Engineer: The target is the NPP1-type necrosis inducing-like protein from Phytophthora: MLSLPHSTDAENSVVVFWDKANFAGNAVQVRRAFMGQTCYNDNVGKPSSITWKNLPTTGRFEGKSKIAFYSERSCKGIVKAWFTTGKDFPTNLALDGLNDNVKSFMLWQINEEPRVYQD

The starting nanobody, numbered sequentially along its chain, is: EVQLVESGGGLVKPGGSLRLSCAASGFTISDYMMAWFRQAPGKEREFVSAIFEDGNTYYVDSVKGRFTISRDNAKNSLYLQMNSLRAEDTAVYYCAAVEIPRGSRYPYRYWGQGTLVTVSS

In silico complex, binder last:
Amino acid sequence: MLSLPHSTDAENSVVVFWDKANFAGNAVQVRRAFMGQTCYNDNVGKPSSITWKNLPTTGRFEGKSKIAFYSERSCKGIVKAWFTTGKDFPTNLALDGLNDNVKSFMLWQINEEPRVYQD
Amino acid sequence: EVQLVESGGGLVKPGGSLRLSCAASGFTISDYMMAWFRQAPGKEREFVSAIFEDGNTYYVDSVKGRFTISRDNAKNSLYLQMNSLRAEDTAVYYCAAVEIPRGSRYPYRYWGQGTLVTVSS
């Protein structure tokens, strides 16, 4: 084994928002060095499913982290969260009450009051 | 140039099995999310299964337990093992790859030409 592609750092973290269920259709990506307990208000279109890569995976939820998606900006409204380990992507946001209506998201690593990220 | 070439489709009786193959060229499949989609006559193309760069897999509920996606990085090939086939699995099956470029907000998807699977008595 001479060389393999690797995820190299936290700035390679990406969340991909797909406009159809099951990671189909068109997508928009948000690439950042995401910080825990920080609310992101990126314009992600009208997603129906979501995937991500290279998010932090450790935290206070059974030793893991979660990513939470919200129906309103500033991490308000209806919320549902998934473990970031890559095995539990939201495949159909309509089943979670969030279809076409994700306005903000947050990485949950600890159980404390969130802050809102302002670009 | 990116190419995806599916093979292995055919006619099979209900309850039977088929193994679809997708040979990739112009890129390394382990660097990309790879997926199978299918399109039945008169219907929209629908997701079947995906395998991610880290090897994690996903399946639509209607095929869970019957279909298995896998890849062989040495042959740069993607596979779909289809067991316990049903008439409703009849479709053209397409291989797909998703690129997530660093310099664009927009991932893109490459498609193969498809291979026909017919499940009939």
């Amino acid at each position: 084994m001479l060389s393999l592609p690797h995820s190299t750092d936290a700035e390679n973290s990406v969340v991909v928002f797909w406009d159809k269920a099951n990671f189909a259709g068109n997508a928009v990506q948000v690439r950042r060095a995401f910080m825990g307990q920080t609310c992101y208000n990126d314009n992600v279109g009208k997603p129906s499913s979501i995937t991500w890569k290279n998010l932090p995976t450790t935290g206070r939820f059974e030793g893991k982290s979660k990513i939470a998606f919200y129906s309103e900006r500033s991490c308000k409204g209806i919320v549902k969260a998934w473990f970031t380990t890559g095995k539990d992507f939201p495949t159909n946001l309509a089943l979670d009450g969030l279809n076409d209506n994700v306005k903000s998201f947050m990485l949950w690593q600890i159980n404390e009051e969130p802050r809102v990220y302002q670009d | 140039e990116v190419q995806l070439v599916e093979s292995g489709g055919g006619l099979v009786k209900p309850g039977g099995s088929l193994r679809l193959s997708c040979a990739a060229s112009g890129f390394t499949i382990s660097d990309y999310m790879m997926a199978w989609f299918r399109q039945a006559p008169g219907k929209e193309r629908e997701f079947v299964s995906a395998i991610f760069e880290d090897g994690n897999t996903y399946y639509v509920d209607s095929v869970k337990g019957r279909f298995t996606i896998s890849r062989d990085n040495a042959k740069n090939s993607l596979y779909l093992q289809m067991n316990s086939l049903r008439a409703e699995d009849t479709a053209v099956y397409y291989c797909a790859a998703v690129e997530i470029p660093r310099g664009s907000r927009y991932p893109y998807r490459y498609w193969g030409q498809g291979t026909l699977v017919t499940v009939s008595s």

Analyst: Every binding outcome here comes from a prediction of the interface, and the structures too are computed rather than measured.

Engineer: The first mutant has Y106R and R109K in the binder's CDR3. Y106 rests on target V28, while R109 lies against target W18 and hydrogen-bonds to the F23 backbone. Does it bind worse than the starting design?

Analyst: Yes, it is predicted to be worse, and no reliable bound structure emerges. Losing the aromatic ring or arginine's broad hydrogen-bonding tip could be responsible, but the pair doesn't separate them.

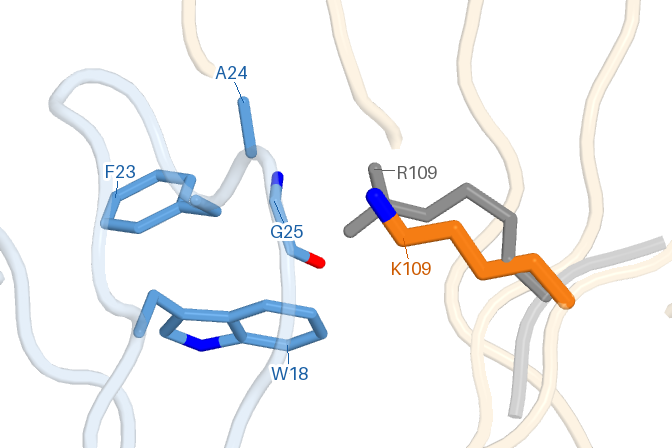
R109K is overlaid on the earlier pose near target W18, F23 and G25, with the old side chain gray, the new one orange and target residues blue. Throughout, dashed lines are the polar contacts of just the one model drawn; the text goes by what most predictions agree on, which may be fewer bonds.

Engineer: Binder N56, in CDR2, hydrogen-bonds to the target's G86 backbone and touches K87. Can N56S out-bind the starting design?

Analyst: No, it falls short in the prediction, and its placement is uncertain. Serine may be too short to reach that target loop as asparagine does.

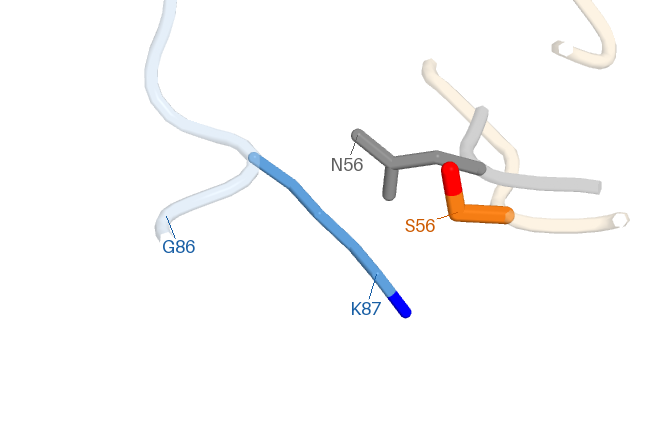
N56S is shown beside target G86 and K87.

Engineer: Now N56S comes with I100E and P107V in CDR3. I100 grazes target V14, V16, Q29 and R31, and P107 sits on target A27 and Q29. Tell me whether this affects binding.

Analyst: It seems to: predicted binding weakens, with no dependable contacts to inspect. N56S is unfavorable alone, so this says little about the other two mutations.

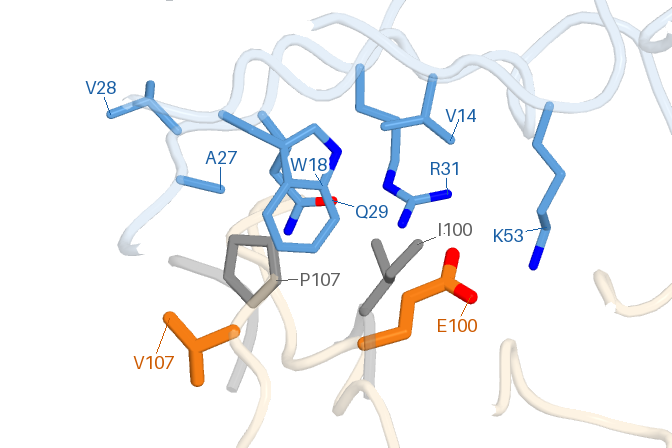
P107V and I100E are overlaid on the earlier pose near target V14, W18, A27, Q29 and R31.

Engineer: Take N56S and I100E with Y108R instead, at a CDR3 position with no steady target contact. Is binding up, down or flat?

Analyst: Down, as modelled, so the starting design stays. The binding geometry is unresolved. Glutamate may be a poor neighbor for the target's valines, but N56S could account for the loss by itself.

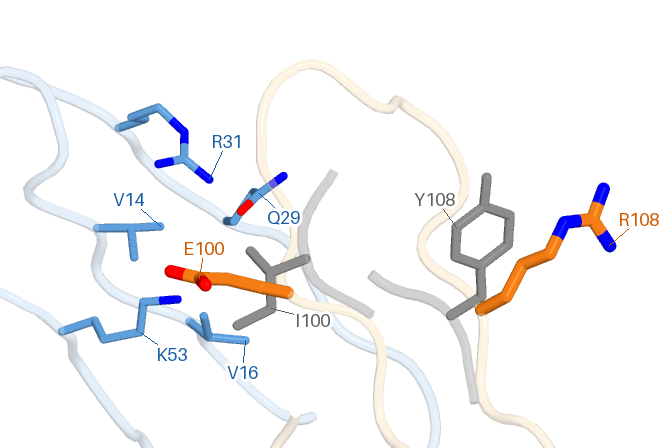
I100E and Y108R are overlaid on the earlier pose near target V14, V16, Q29 and R31.

Engineer: Binder R105 pairs backbone to backbone with target Q29 and bonds to the N43 backbone. Binder R109 meets target W18 and F23. Is R105T with R109I expected to keep, gain or lose binding?

Analyst: It is likely to lose binding, and no clear pose is predicted. Both replacements are short and branched, so they probably cannot reproduce the arginines' long-reaching hydrogen bonds.

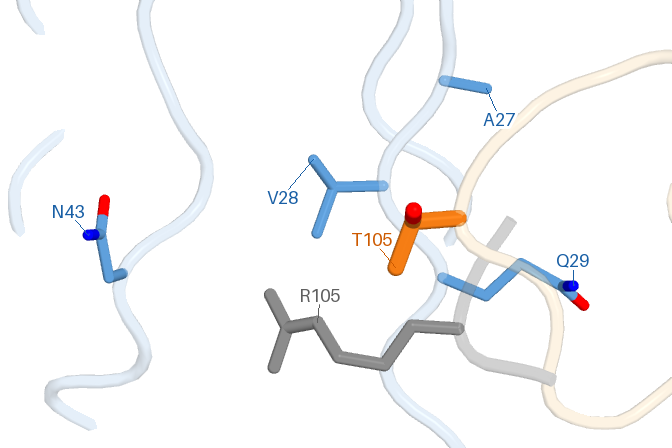
R105T is shown with target A27, V28, Q29 and N43.

Engineer: Next are Y58H and I100L. Y58, in CDR2, lies against target F23, K87, F89 and T91 and bonds to the backbone from K87 to F89. I100 only brushes the target's strands. Keep or toss?

Analyst: Keep; predicted binding improves greatly, making this the best design so far. H58 hydrogen-bonds to target N22 and touches F23 and T91. L100 settles on target V16 and Q29, and its backbone bonds to R31. Elsewhere, binder R105 trades its bonds to target Q29 and N43 for one to A27. Leucine branches farther from the backbone than isoleucine and may fit these strands better, though either mutation could drive the gain.

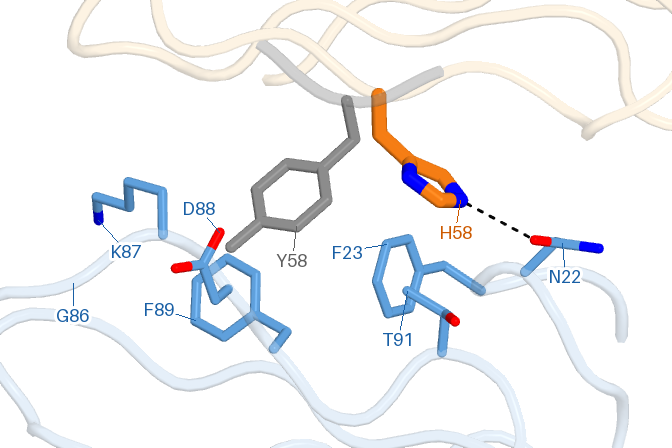
Y58H is shown among target N22, F23, K87, F89 and T91.

Engineer: On that design come I29V, F52M and P107V. I29, in CDR1, has no steady contact. F52, in CDR2, touches target F23, T51 and F89, and P107 now meets target W18, N26 and A27. Is this mutant worse at binding?

Analyst: No, it is predicted to be better, and all three carry forward. V29 still makes no steady contact, M52 retains target T51 and F89, and V107 covers target W18 and A27 through Q29. The pose shifts, with binder N56 bonding to the target's T85 and G86 backbones and binder F47 reaching target F23. Valine may suit the strand better than rigid proline, but its contribution isn't isolated.

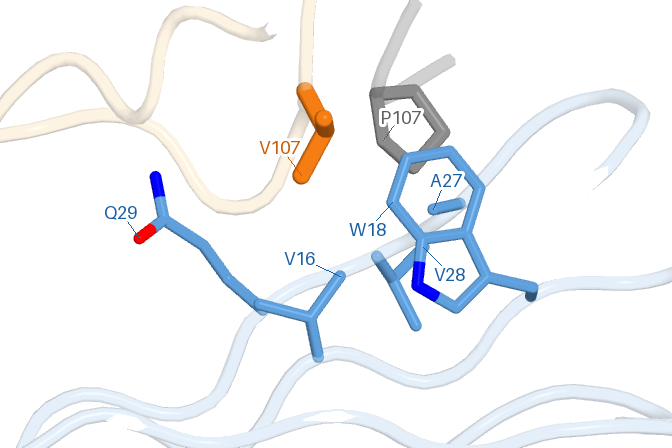
P107V is shown near target W18, A27, V28 and Q29, with the old binder overlaid on the new pose.

Engineer: Binder H58 now bonds to the target's G86 backbone and touches K87 and F89. Binder L100 meets target V16 and K53, with a backbone bond to R31. Can H58Y with L100P out-bind the best design so far?

Analyst: No, it is predicted to fall far short, without a trustworthy pose. Proline restricts the backbone and removes its amide hydrogen, which could disturb CDR3 beside target R31. The tyrosine may contribute too.

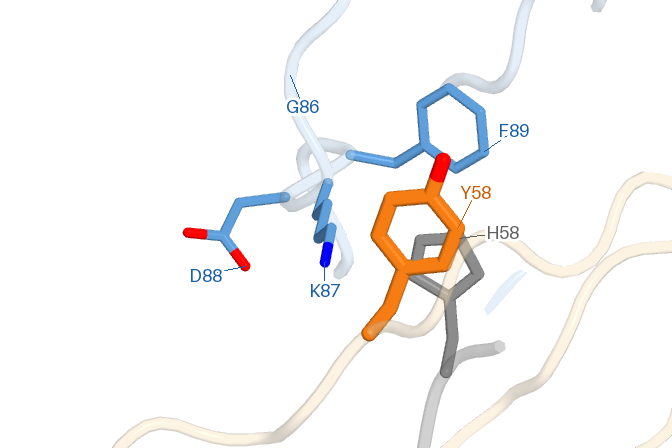
H58Y is shown beside target G86, K87, D88 and F89.

Engineer: Consider L100F, S104D and V107T. L100 and V107 lie on the strands around target V16 and W18, and the S104 backbone bonds to target Q29. Tell me whether these affect binding.

Analyst: They seem to: computed binding weakens sharply, and the binder can't be placed with confidence. Phenylalanine may be too bulky, threonine puts a hydroxyl into a largely nonpolar contact, and aspartate adds a charge. Any of these could matter.

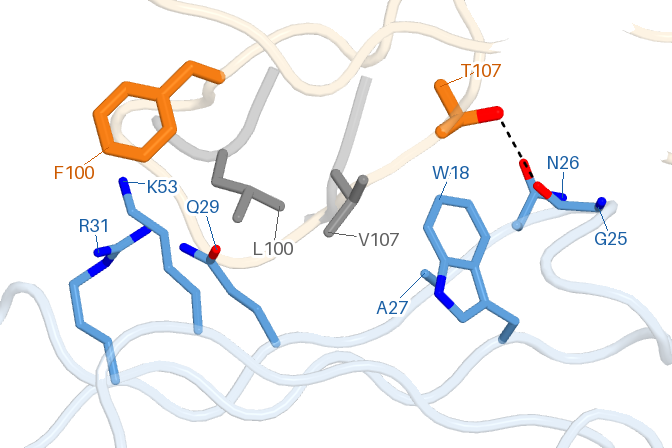
L100F and V107T are shown with target W18, A27, Q29, R31 and K53.

Engineer: Binder D54, in CDR2, only skims target T85. Up, down or flat after D54A?

Analyst: Down, in the prediction. A54 has no steady contact, while binder N56 loses its bond to target T85 and binder H58 its bond to target G86. Aspartate may help indirectly by holding CDR2 in shape.

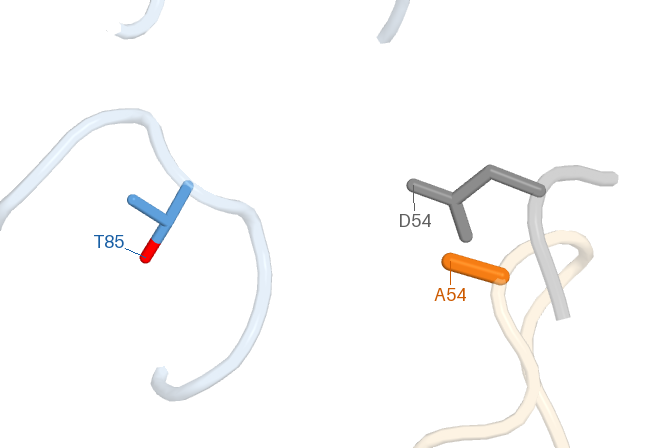
D54A is shown beside target T85.

Engineer: L100S changes only the leucine against target V16 and K53. Should I expect it to keep, gain or lose binding?

Analyst: It is likely to lose a great deal, and no convincing complex is predicted. Serine can make the same backbone bond in principle, so leucine's nonpolar bulk is probably what is missed.

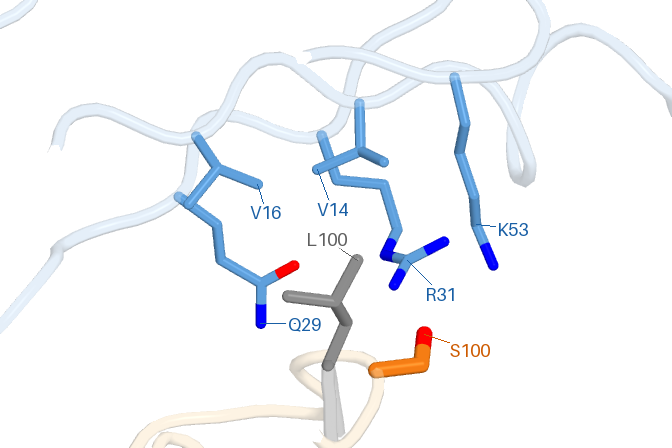
L100S is overlaid on the earlier pose near target V14, V16, R31 and K53.

Engineer: Binder M33, in CDR1, rests on target F23. Binder R102 bonds to target N12 and the E11 backbone, but sits near the target's positive R31. M33E with R102G: keep or toss?

Analyst: Toss; modelled binding worsens greatly, leaving the pose unclear. Any relief of charge repulsion seems outweighed, perhaps by placing a carboxylate against an aromatic ring, or by losing arginine's bonds and loosening CDR3.

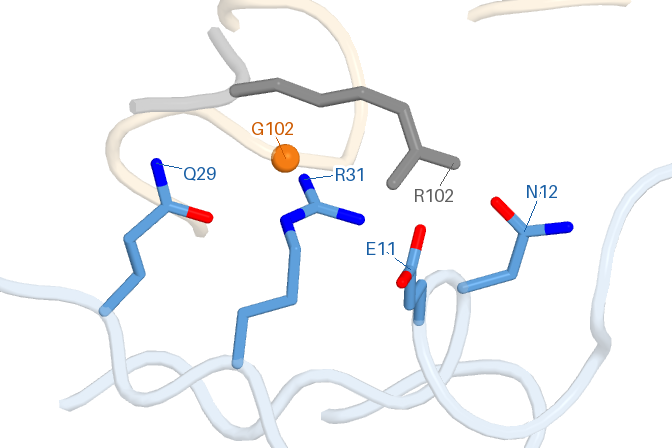
R102G is overlaid on the earlier pose near target E11, N12, Q29 and R31.

Engineer: H58Y, L100I and V107P restore three starting residues. At present H58 holds the target's G86 loop, L100 meets target V16 and K53, and V107 spans target W18 and A27 through Q29. Is this worse than the best design so far?

Analyst: Yes, far worse by prediction. Y58 still makes ample contact, but I100 loses target K53 and P107 touches only target A27. Binder Y106 also loses its backbone bond to target Q29. That suggests a poorer CDR3 fit, without singling out one mutation.

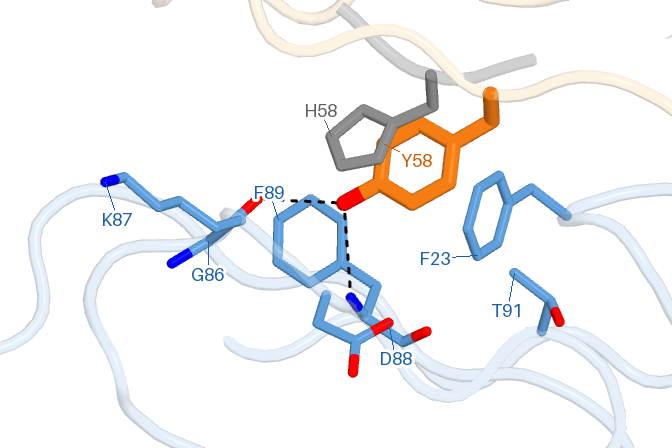
H58Y is shown among target F23, G86, F89 and T91.

Engineer: Binder Y108 has no steady contact with the target. Can Y108K out-bind the best design so far?

Analyst: Yes, it is predicted to, and it carries forward. K108 makes no steady contact either, though binder E53 now nestles against target K53 and binder L100 reaches target V14. The effect may be indirect; the contacts don't establish why.

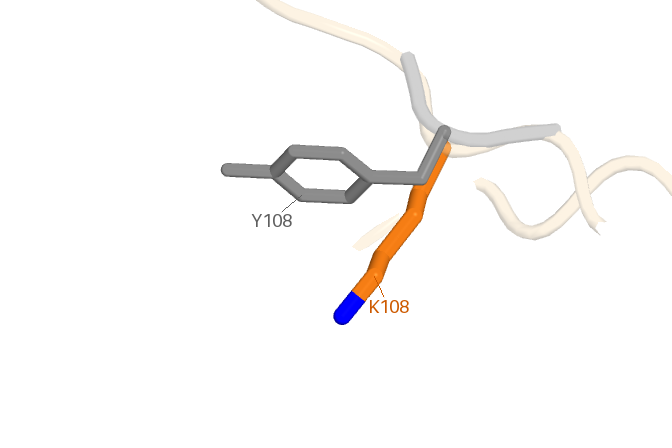
Y108K is shown with no target residue close enough to draw.

Engineer: Binder N56 bonds to the target's T85 and G86 backbones and touches K87. Binder Y106 lies on target V28, with a backbone bond to Q29. Tell me whether adding N56R and Y106W affects binding.

Analyst: It seems to: expected binding weakens. W106 preserves the tyrosine's contacts, while R56 bonds to the target's T84 and G86 backbones. The salt bridge from binder E53 to target K53 disappears, as does binder H58's bond to target G86. The longer arginine may unsettle CDR2, though tryptophan could share the blame.

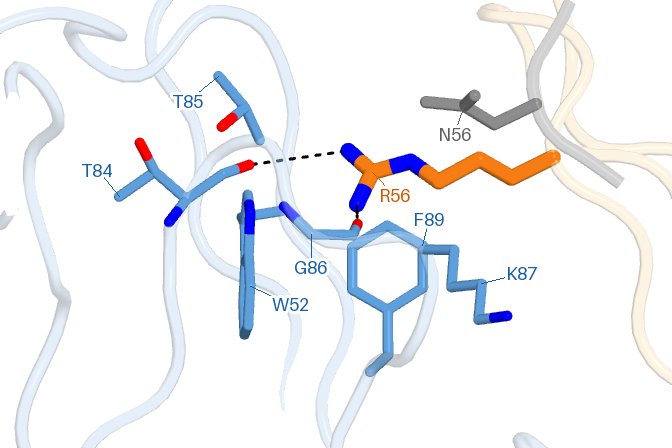
N56R is shown with target T84, T85, G86, K87 and F89.

Engineer: Now take N56W, S104H and R105W. N56 holds that same target loop, S104 and R105 make backbone bonds to target Q29, and R105 also reaches target V28 and N43. Up, down or flat?

Analyst: Far down, as computed. The bonds to target Q29 survive, but W105 loses the one to target N43. W56 leans on target K87 and F89 without asparagine's hydrogen bonds. Added bulk seems a poor substitute for those polar contacts, although the three effects can't be separated.

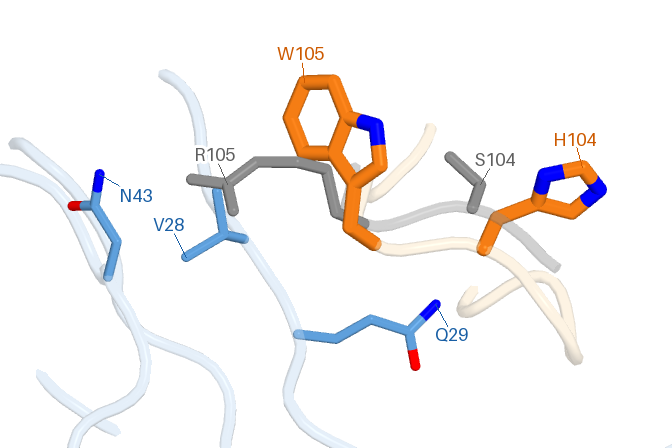
R105W and S104H are shown beside target V28, Q29 and N43.

Engineer: Which design is best overall?

Analyst: The one carrying I29V, F52M, Y58H, I100L, P107V and Y108K. It has a confidently modelled interface and is predicted to bind far better than the start: EVQLVESGGGLVKPGGSLRLSCAASGFTVSDYMMAWFRQAPGKEREFVSAIMEDGNTHYVDSVKGRFTISRDNAKNSLYLQMNSLRAEDTAVYYCAAVELPRGSRYVKRYWGQGTLVTVSS

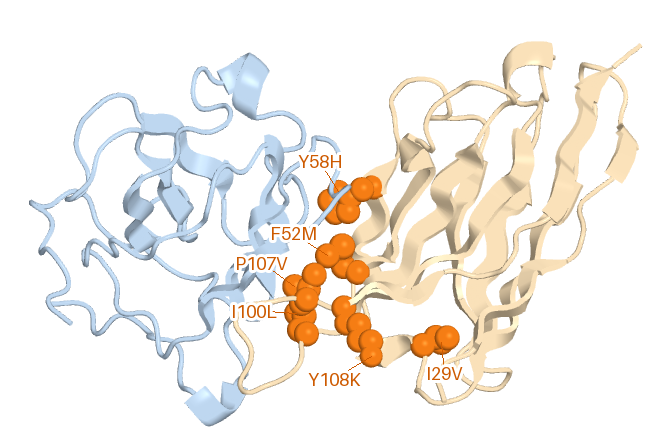
The final complex shows the target in pale blue and the binder in pale orange, with side chains that differ from the start as orange spheres.

Engineer: What does this target want from a binder?

Analyst: The predictions favor a CDR3 lying along the target's strands, with backbone bonds to Q29 and R31. They favor modest nonpolar side chains there: leucine at binder position 100 against target V14 and V16 and, less certainly, valine at 107 against target W18 and A27. Binder arginines 102, 105 and 109 supply hydrogen bonds, while binder M33 and F47 cover target F23.

In CDR2, the favored design has N56 and H58 bonding to the target's loop backbone at T85 and G86, M52 on target T51 and F89, and E53 paired with target K53. Binder D54 and K108 are preferred despite little or no direct contact.

The predictions argue most directly against serine at binder positions 56 or 100 and alanine at 54. Bulky residues at 56, proline or phenylalanine at 100, a charge at 33 and replacement of the CDR3 arginines also look unfavorable, but that evidence comes only from combined mutations.